# Side-chain swaps in a minibinder against a Bacillota histidine phosphatase family protein

Target, a histidine phosphatase family protein from Bacillota (possibly one domain of it): MKLFVVRHGETEANLAKRYLGHSDSPLTEAGTTQVRHVATRLKTEGITGIYSSDLARSIASASFLSRNIGIPVIKDSRLRELDFGVFDFMTYVEALNAYPQEVRSWYDDWEHSFPPQGESLSALQQRVHSFLSMLVRKNHKVVALYTHGGVCDLLLSEASGRSFVASQSRPGQCFELLLLPTCQGWQLHSY

Starting binder, 65 residues: FRKFREAPIGDDELFTPEQVAELLSDEEEDVVDKVIAKLPSDKTTFTKADIQAAIRLFLADALQN

The two are predicted to dock like this:
């Protein structure tokens, strides 16, 4: 199965450098342009399924492709961004001022630690892998996935073997992965 | 960043940018370059605390996506 993975377009919160987990933020004009261009590029790729995070910014981004090719968007909460908990919608400086020990603890072990009331990267990985385990069994050859920066960075990291912090995506980025079924699950490769 | 965290570094010990890069050499070259870019621009040598702060500024950019 070929995957086109799309990070939602730039939002107002991204431009302001805010942690954006489960809180909502509208796409900027530039963010809308980014995802319109992706929808145009993907129009002829033979896509038969569109999956999206159920967060409004991801659905809004996916809607341009859905409209272009006449395929409904299937929402799945396993594609959500990291739950930043109490840091949600804060800048780094605001979070550091409000929760100085918690910010330092999280950054010292960001893979297994988590923001208060949030989730770890390990927990995000488990739910994304659960989604891929479901997806690989669907009767699709080409699928579009609309998701968020943390999920994109995870998938890029896993496909390339580079570290998560070295695998940073950009708003409106579209990249290609190969999801292959195996006897006990699946494998993920760069396309 | 494990190499830096486990290094026996004194609080007043000073490092050049090249020495900082060696302390971070368990990371990818582009990650190391980005951390070095976060060091105080008004200094030419750096303490353990300077390096810790630069790492946290890099992670703030990387984890706020």

The binder used two parts of its chain at the site. Its fourth helix and tail, from Arg56 to Asn65, lay along target residues including Tyr19, Tyr92, Trp106, Tyr107, Trp110 and Phe164. Binder Glu28, Asp30 and Val31, around the start of the third helix, met the target stretch from Arg162 to Ala166.

All structures and binding effects here were computed, and none was measured. Each mutant carried one swap and was compared with the baseline, meaning the best design up to that point.

## The end of helix 4 and the tail

Carrying A62S, the binder formed a predicted interaction that roughly matched the baseline's. Ala62 had rested against target Val165 and Gln168, whereas the more polar serine only grazed Gln168. At the tail, binder Asn65 lost a hydrogen bond to target Asp153 and made one through its backbone to target Arg7. The alanine's contacts apparently contributed little, or the shift at the tail made up for them. Ala62 stayed.

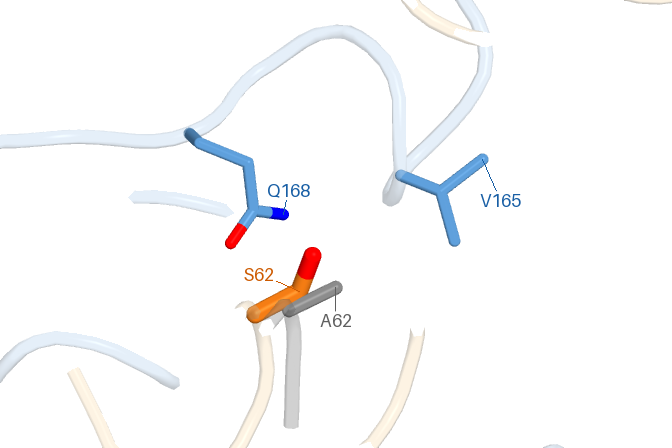
A62S beside target Val165 and Gln168, with the old side chain in gray, the new one in orange and target residues in blue. Dashes in these pictures mark polar contacts in a single prediction; the text goes by what most predictions agree on, which may be fewer bonds.

With A62Q, the modelled binder held the target about as firmly as before. Glutamine kept the contact with target Gln168 but not the one with Val165. Elsewhere, binder Glu28 gained a salt bridge to target Arg162, while binder Leu63 came away from target Phe164. A longer polar side chain seemed to offer no net benefit, and the swap was dropped.

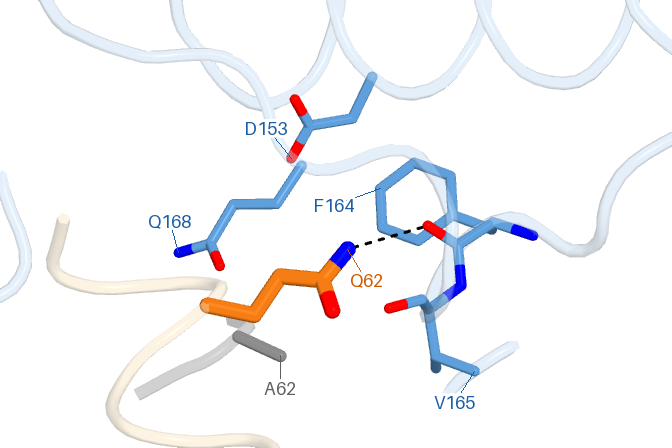
A62Q with target Asp153, Phe164, Val165 and Gln168.

With N65D in place, the binder was predicted to perform on a par with the baseline. Its last residue, Asn65, had touched target Arg7 and Gly149 and hydrogen-bonded to Asp153. Aspartate formed salt bridges with target Arg7 and Arg57, along with hydrogen bonds to His8, His148 and the Gly149 backbone.

That looked like a good home for a negative charge, but the aspartate also sat close to the like charge of target Glu81. This repulsion, plus the cost of stripping water from a carboxylate, may have cancelled the gains. Asn65 was retained.

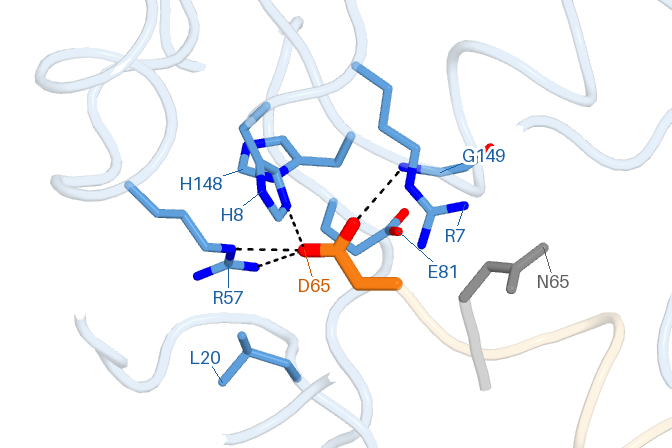
N65D among target Arg7, His8, Arg57, Glu81, His148 and Gly149.

With L63F, the binder's predicted hold on the target tightened. Leu63, near the end of helix 4, had sat against target Trp106, Tyr107, Trp110 and Phe164. Phenylalanine kept all of those and also reached target Tyr19, Leu82 and Phe84. The likely explanation was that leucine had left part of a largely aromatic pocket empty, and the broad, flat ring buried more of its hydrophobic lining. Binder Glu28 also traded its hydrogen bonds to target Ser163 for a salt bridge to Arg162. This mutant became the baseline.

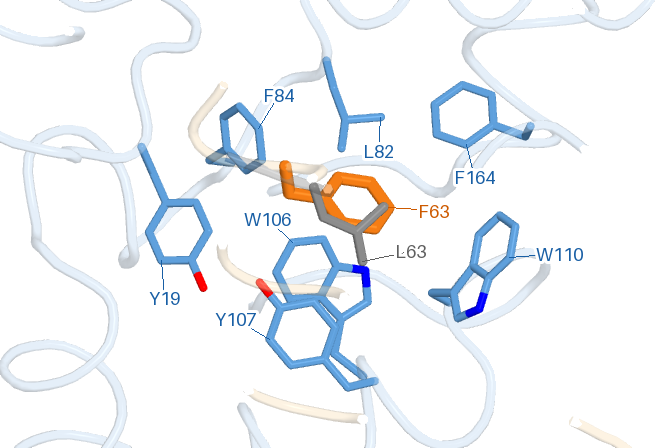
L63F surrounded by target Tyr19, Leu82, Phe84, Trp106, Tyr107, Trp110 and Phe164.

## The binder surface facing target Ser163 to Gln168

E27M gave a mutant that was expected to outperform the baseline as a binder. Position 27 lay in the loop before helix 3, where glutamate and methionine alike only brushed target Ser163 and Val165, so its own contacts did not explain the gain. Neighbouring Glu28 recovered its hydrogen bonds to target Ser163 and gave up the Arg162 salt bridge. Removing a charge from this acidic loop might have let it settle differently, though that was only a guess. Met27 was carried forward.

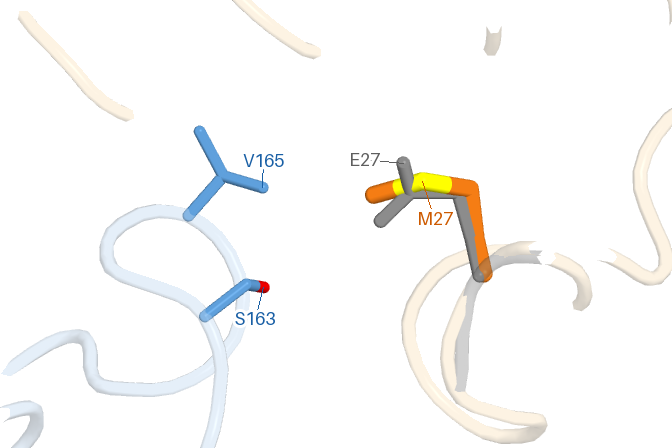
E27M near target Ser163 and Val165.

Given A62V, the model expected improved binding. In the current baseline, Ala62 touched only target Gln168, while valine reached Phe164 and Val165 as well. Binder Phe63 also regained a contact with target Tyr19 that had lapsed with E27M. A compact, branched hydrophobic group probably suited this nonpolar patch, where serine and glutamine had brought no gain, albeit on an earlier baseline. Val62 joined Phe63 and Met27.

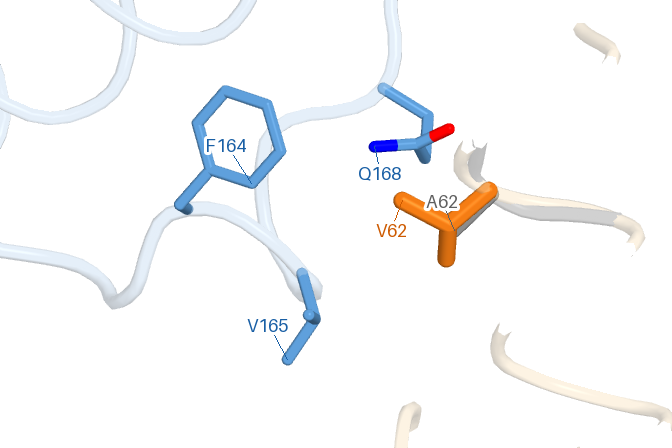
A62V beside target Phe164, Val165 and Gln168.

## Around the rim of the interface

Carrying Q64Y, the binder formed a weaker predicted interaction than the baseline did. Gln64 had hydrogen-bonded to the backbone of target Lys17 and lain against Lys17, Tyr19 and Tyr92. Tyrosine kept only its contact with Lys17. Despite the aromatic neighbours, the bulky ring apparently could not lie where the slimmer glutamine had, so Gln64 stayed.

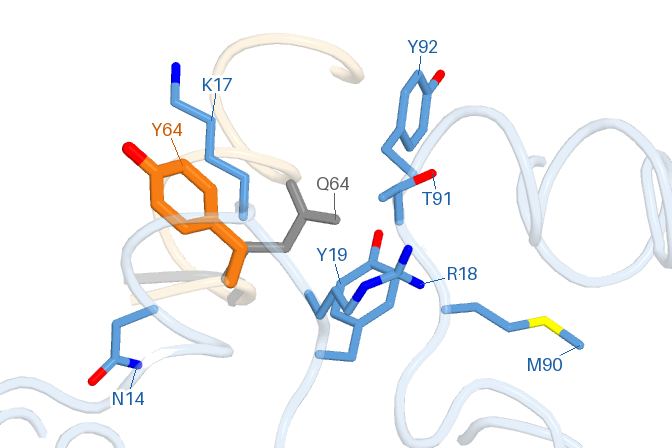
Q64Y with nearby target residues including Lys17, Arg18, Tyr19 and Tyr92.

With E28Y, the modelled binder held the target less firmly. From its loop, Glu28 had hydrogen-bonded to both the side chain and the backbone of target Ser163, and had touched Ala166. Tyrosine instead bonded to the backbone of target Gly161 and leaned on Arg162 and Ser163. Those new contacts seemed a poor substitute for a carboxylate anchored at Ser163, and the swap was discarded.

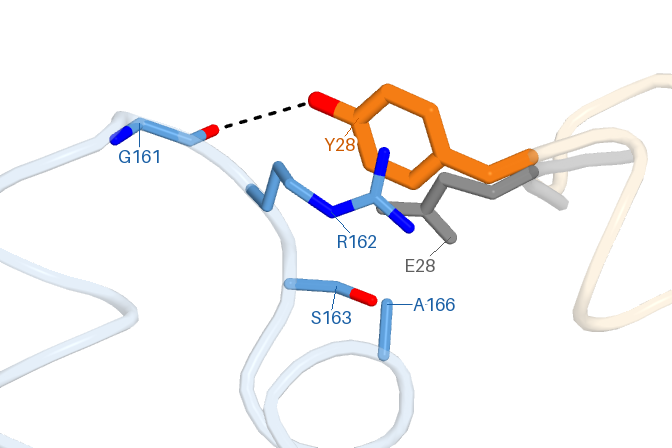
E28Y alongside target Gly161, Arg162, Ser163 and Ala166.

With L57I in place, the binder about matched the baseline in the predictions. Leu57, on helix 4, had rested on target Tyr92, which isoleucine scarcely reached. Since thinning that contact made no clear difference, it was probably a minor part of the interface. The baseline kept leucine.

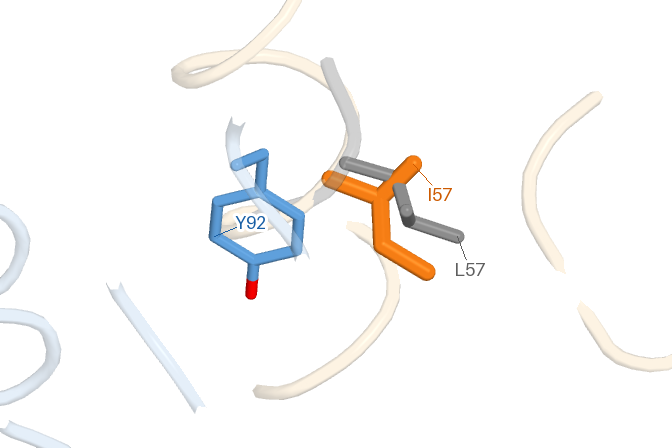
L57I next to target Tyr92.

With Q64D, the computed hold on the target loosened. The shorter aspartate lost glutamine's hydrogen bond to the target Lys17 backbone and its contacts with Tyr19 and Tyr92. It only skimmed target Lys17 and Arg18, forming no salt bridge with either. Binder Asn65 also lost a hydrogen bond to the backbone of target Ser169. Nearby positive charges apparently could not make up for the lost fit, and Gln64 remained.

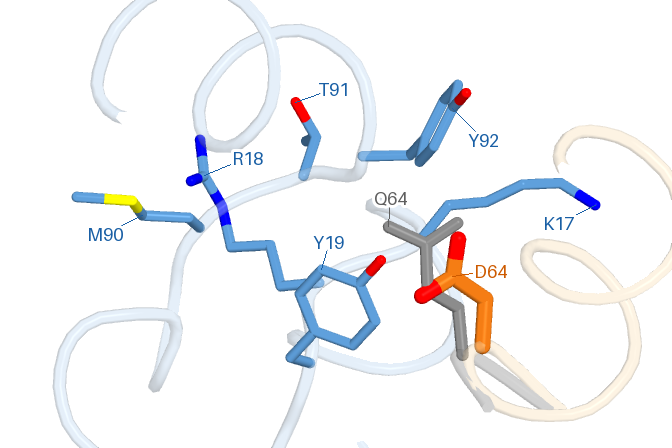
Q64D with nearby target residues including Lys17, Arg18, Tyr19 and Tyr92.

V31R left the baseline as the better predicted binder. Val31, on helix 3, had sat against target Val165 and Ala166. Arginine kept both contacts and added a hydrogen bond to target Gln168, so the contacts alone did not account for the decline. Possibly it was costly to confine a long, charged side chain against a small hydrophobic patch, near target Arg162. Valine was kept.

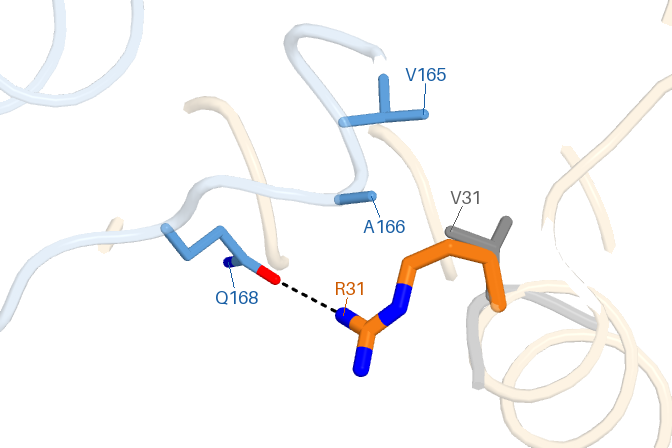
V31R facing target Val165, Ala166 and Gln168.

Given Q64S, the model expected essentially unaltered binding. Serine lost the hydrogen bond to the target Lys17 backbone and the contact with Tyr92, but still touched Lys17 and Tyr19. That put the other swaps at this position in perspective: the hydrogen bond looked dispensable, whereas both weaker mutants had lost contact with Tyr19. A neutral polar residue able to stay against that ring seemed to be enough. With no gain on offer, Gln64 stayed.

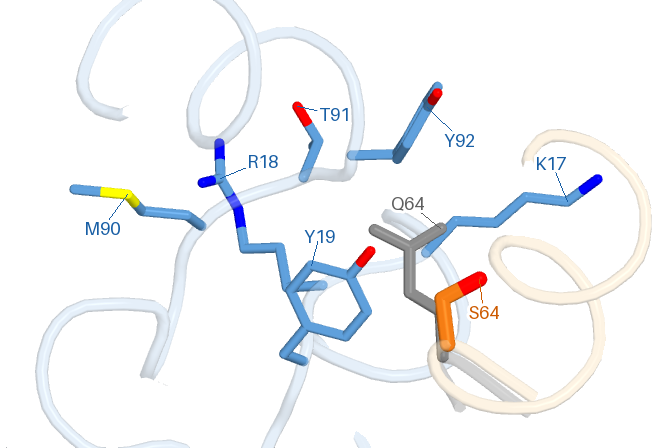
Q64S with nearby target residues including Lys17, Arg18, Tyr19 and Tyr92.

Carrying E28Q, the binder made a weaker modelled interaction than the baseline. Glutamine still touched target Ala166 and hydrogen-bonded to the Ser163 side chain, but lost the bond to the Ser163 backbone. Because the two side chains are so alike in size, this pointed to the carboxylate itself, which can accept hydrogen bonds on both oxygens and complement nearby target Arg162. Tyrosine had lacked that group too. Glu28 was retained.

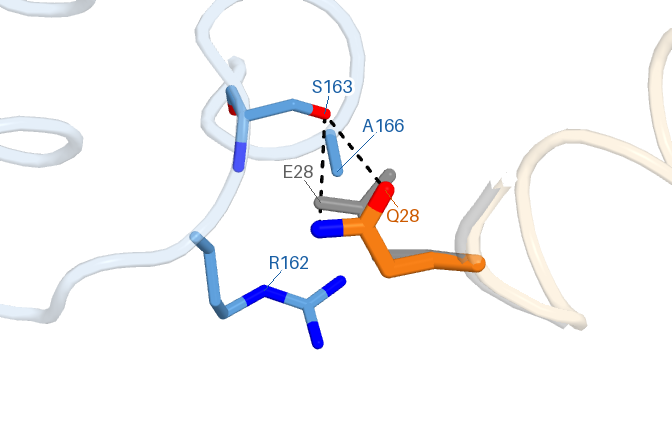
E28Q beside target Arg162, Ser163 and Ala166.

## The helix 4 face along target Tyr107

With R56Y, the binder was predicted to hold the target more firmly. Arg56 had formed a salt bridge with target Asp108 and lain against Arg104 and Tyr107, which put its positive charge close to that of Arg104. Tyrosine stayed against both, touched Asp108 and replaced the salt bridge with a hydrogen bond. It probably helped by removing the repulsion while still giving Asp108 a partner. Binder Phe1 also came into contact with target Trp110. This mutant became the baseline.

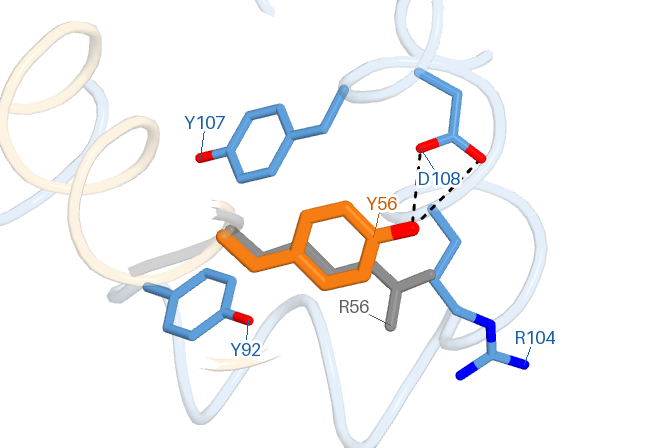
R56Y with target Tyr92, Arg104, Tyr107 and Asp108.

With F63W in place, the binder came out about level with the baseline in predicted binding. Tryptophan kept all of phenylalanine's contacts in the aromatic pocket and extended to target Leu121. The pocket evidently had room in the model, but phenylalanine may already have captured most of the benefit of filling it. Phe63 stayed.

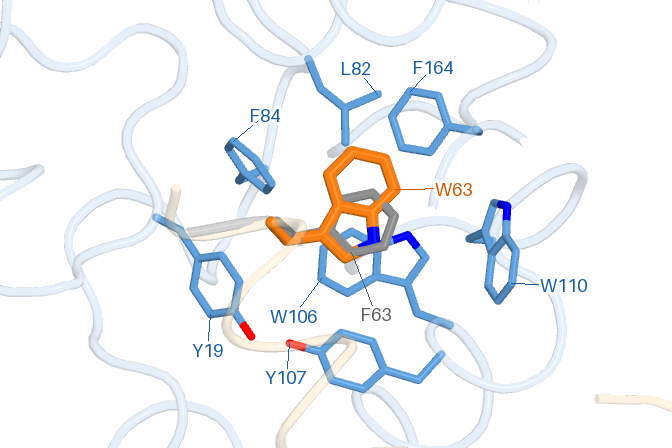
F63W surrounded by target Tyr19, Leu82, Phe84, Trp106, Tyr107, Trp110 and Phe164.

## The interface as a whole

The best design combined L63F, E27M, A62V and R56Y. It was predicted to bind far better than the starting binder, and its interface was modelled with confidence.

Final binder: FRKFREAPIGDDELFTPEQVAELLSDMEEDVVDKVIAKLPSDKTTFTKADIQAAIYLFLADVFQN

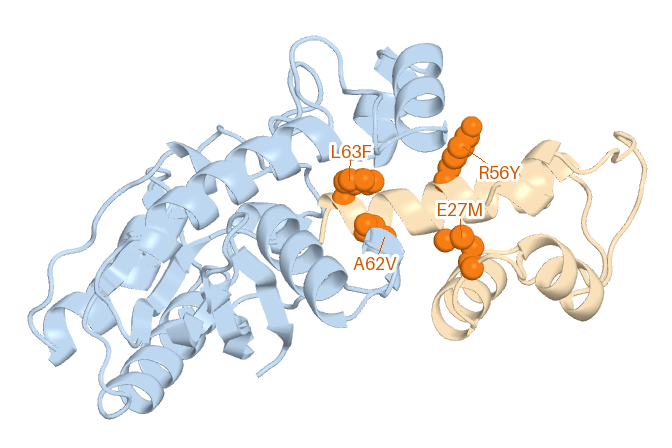
The whole final complex, with the target in pale blue, the binder in pale orange and the side chains that differ from the start as orange spheres.

For this target, the predictions favored an aromatic residue at binder position 63, either phenylalanine or tryptophan, in the pocket lined by target Tyr19, Trp106, Tyr107, Trp110 and Phe164. They favored compact hydrophobic side chains facing target Val165, with valine at both 31 and 62. At 56, tyrosine was preferred to arginine between target Arg104 and Asp108. Position 28 did best with glutamate beside target Ser163, and 64 with glutamine or serine against target Tyr19. Methionine was favored over glutamate at 27, for reasons that remained unclear, while 57 and 65 tolerated the conservative swaps tried.

The choices to avoid, by these predictions, were arginine at 31, tyrosine or aspartate at 64, and giving up the carboxylate at 28. Extra hydrogen bonds and salt bridges did not by themselves guarantee a gain, and the models more often rewarded filling hydrophobic space or removing a poorly placed charge.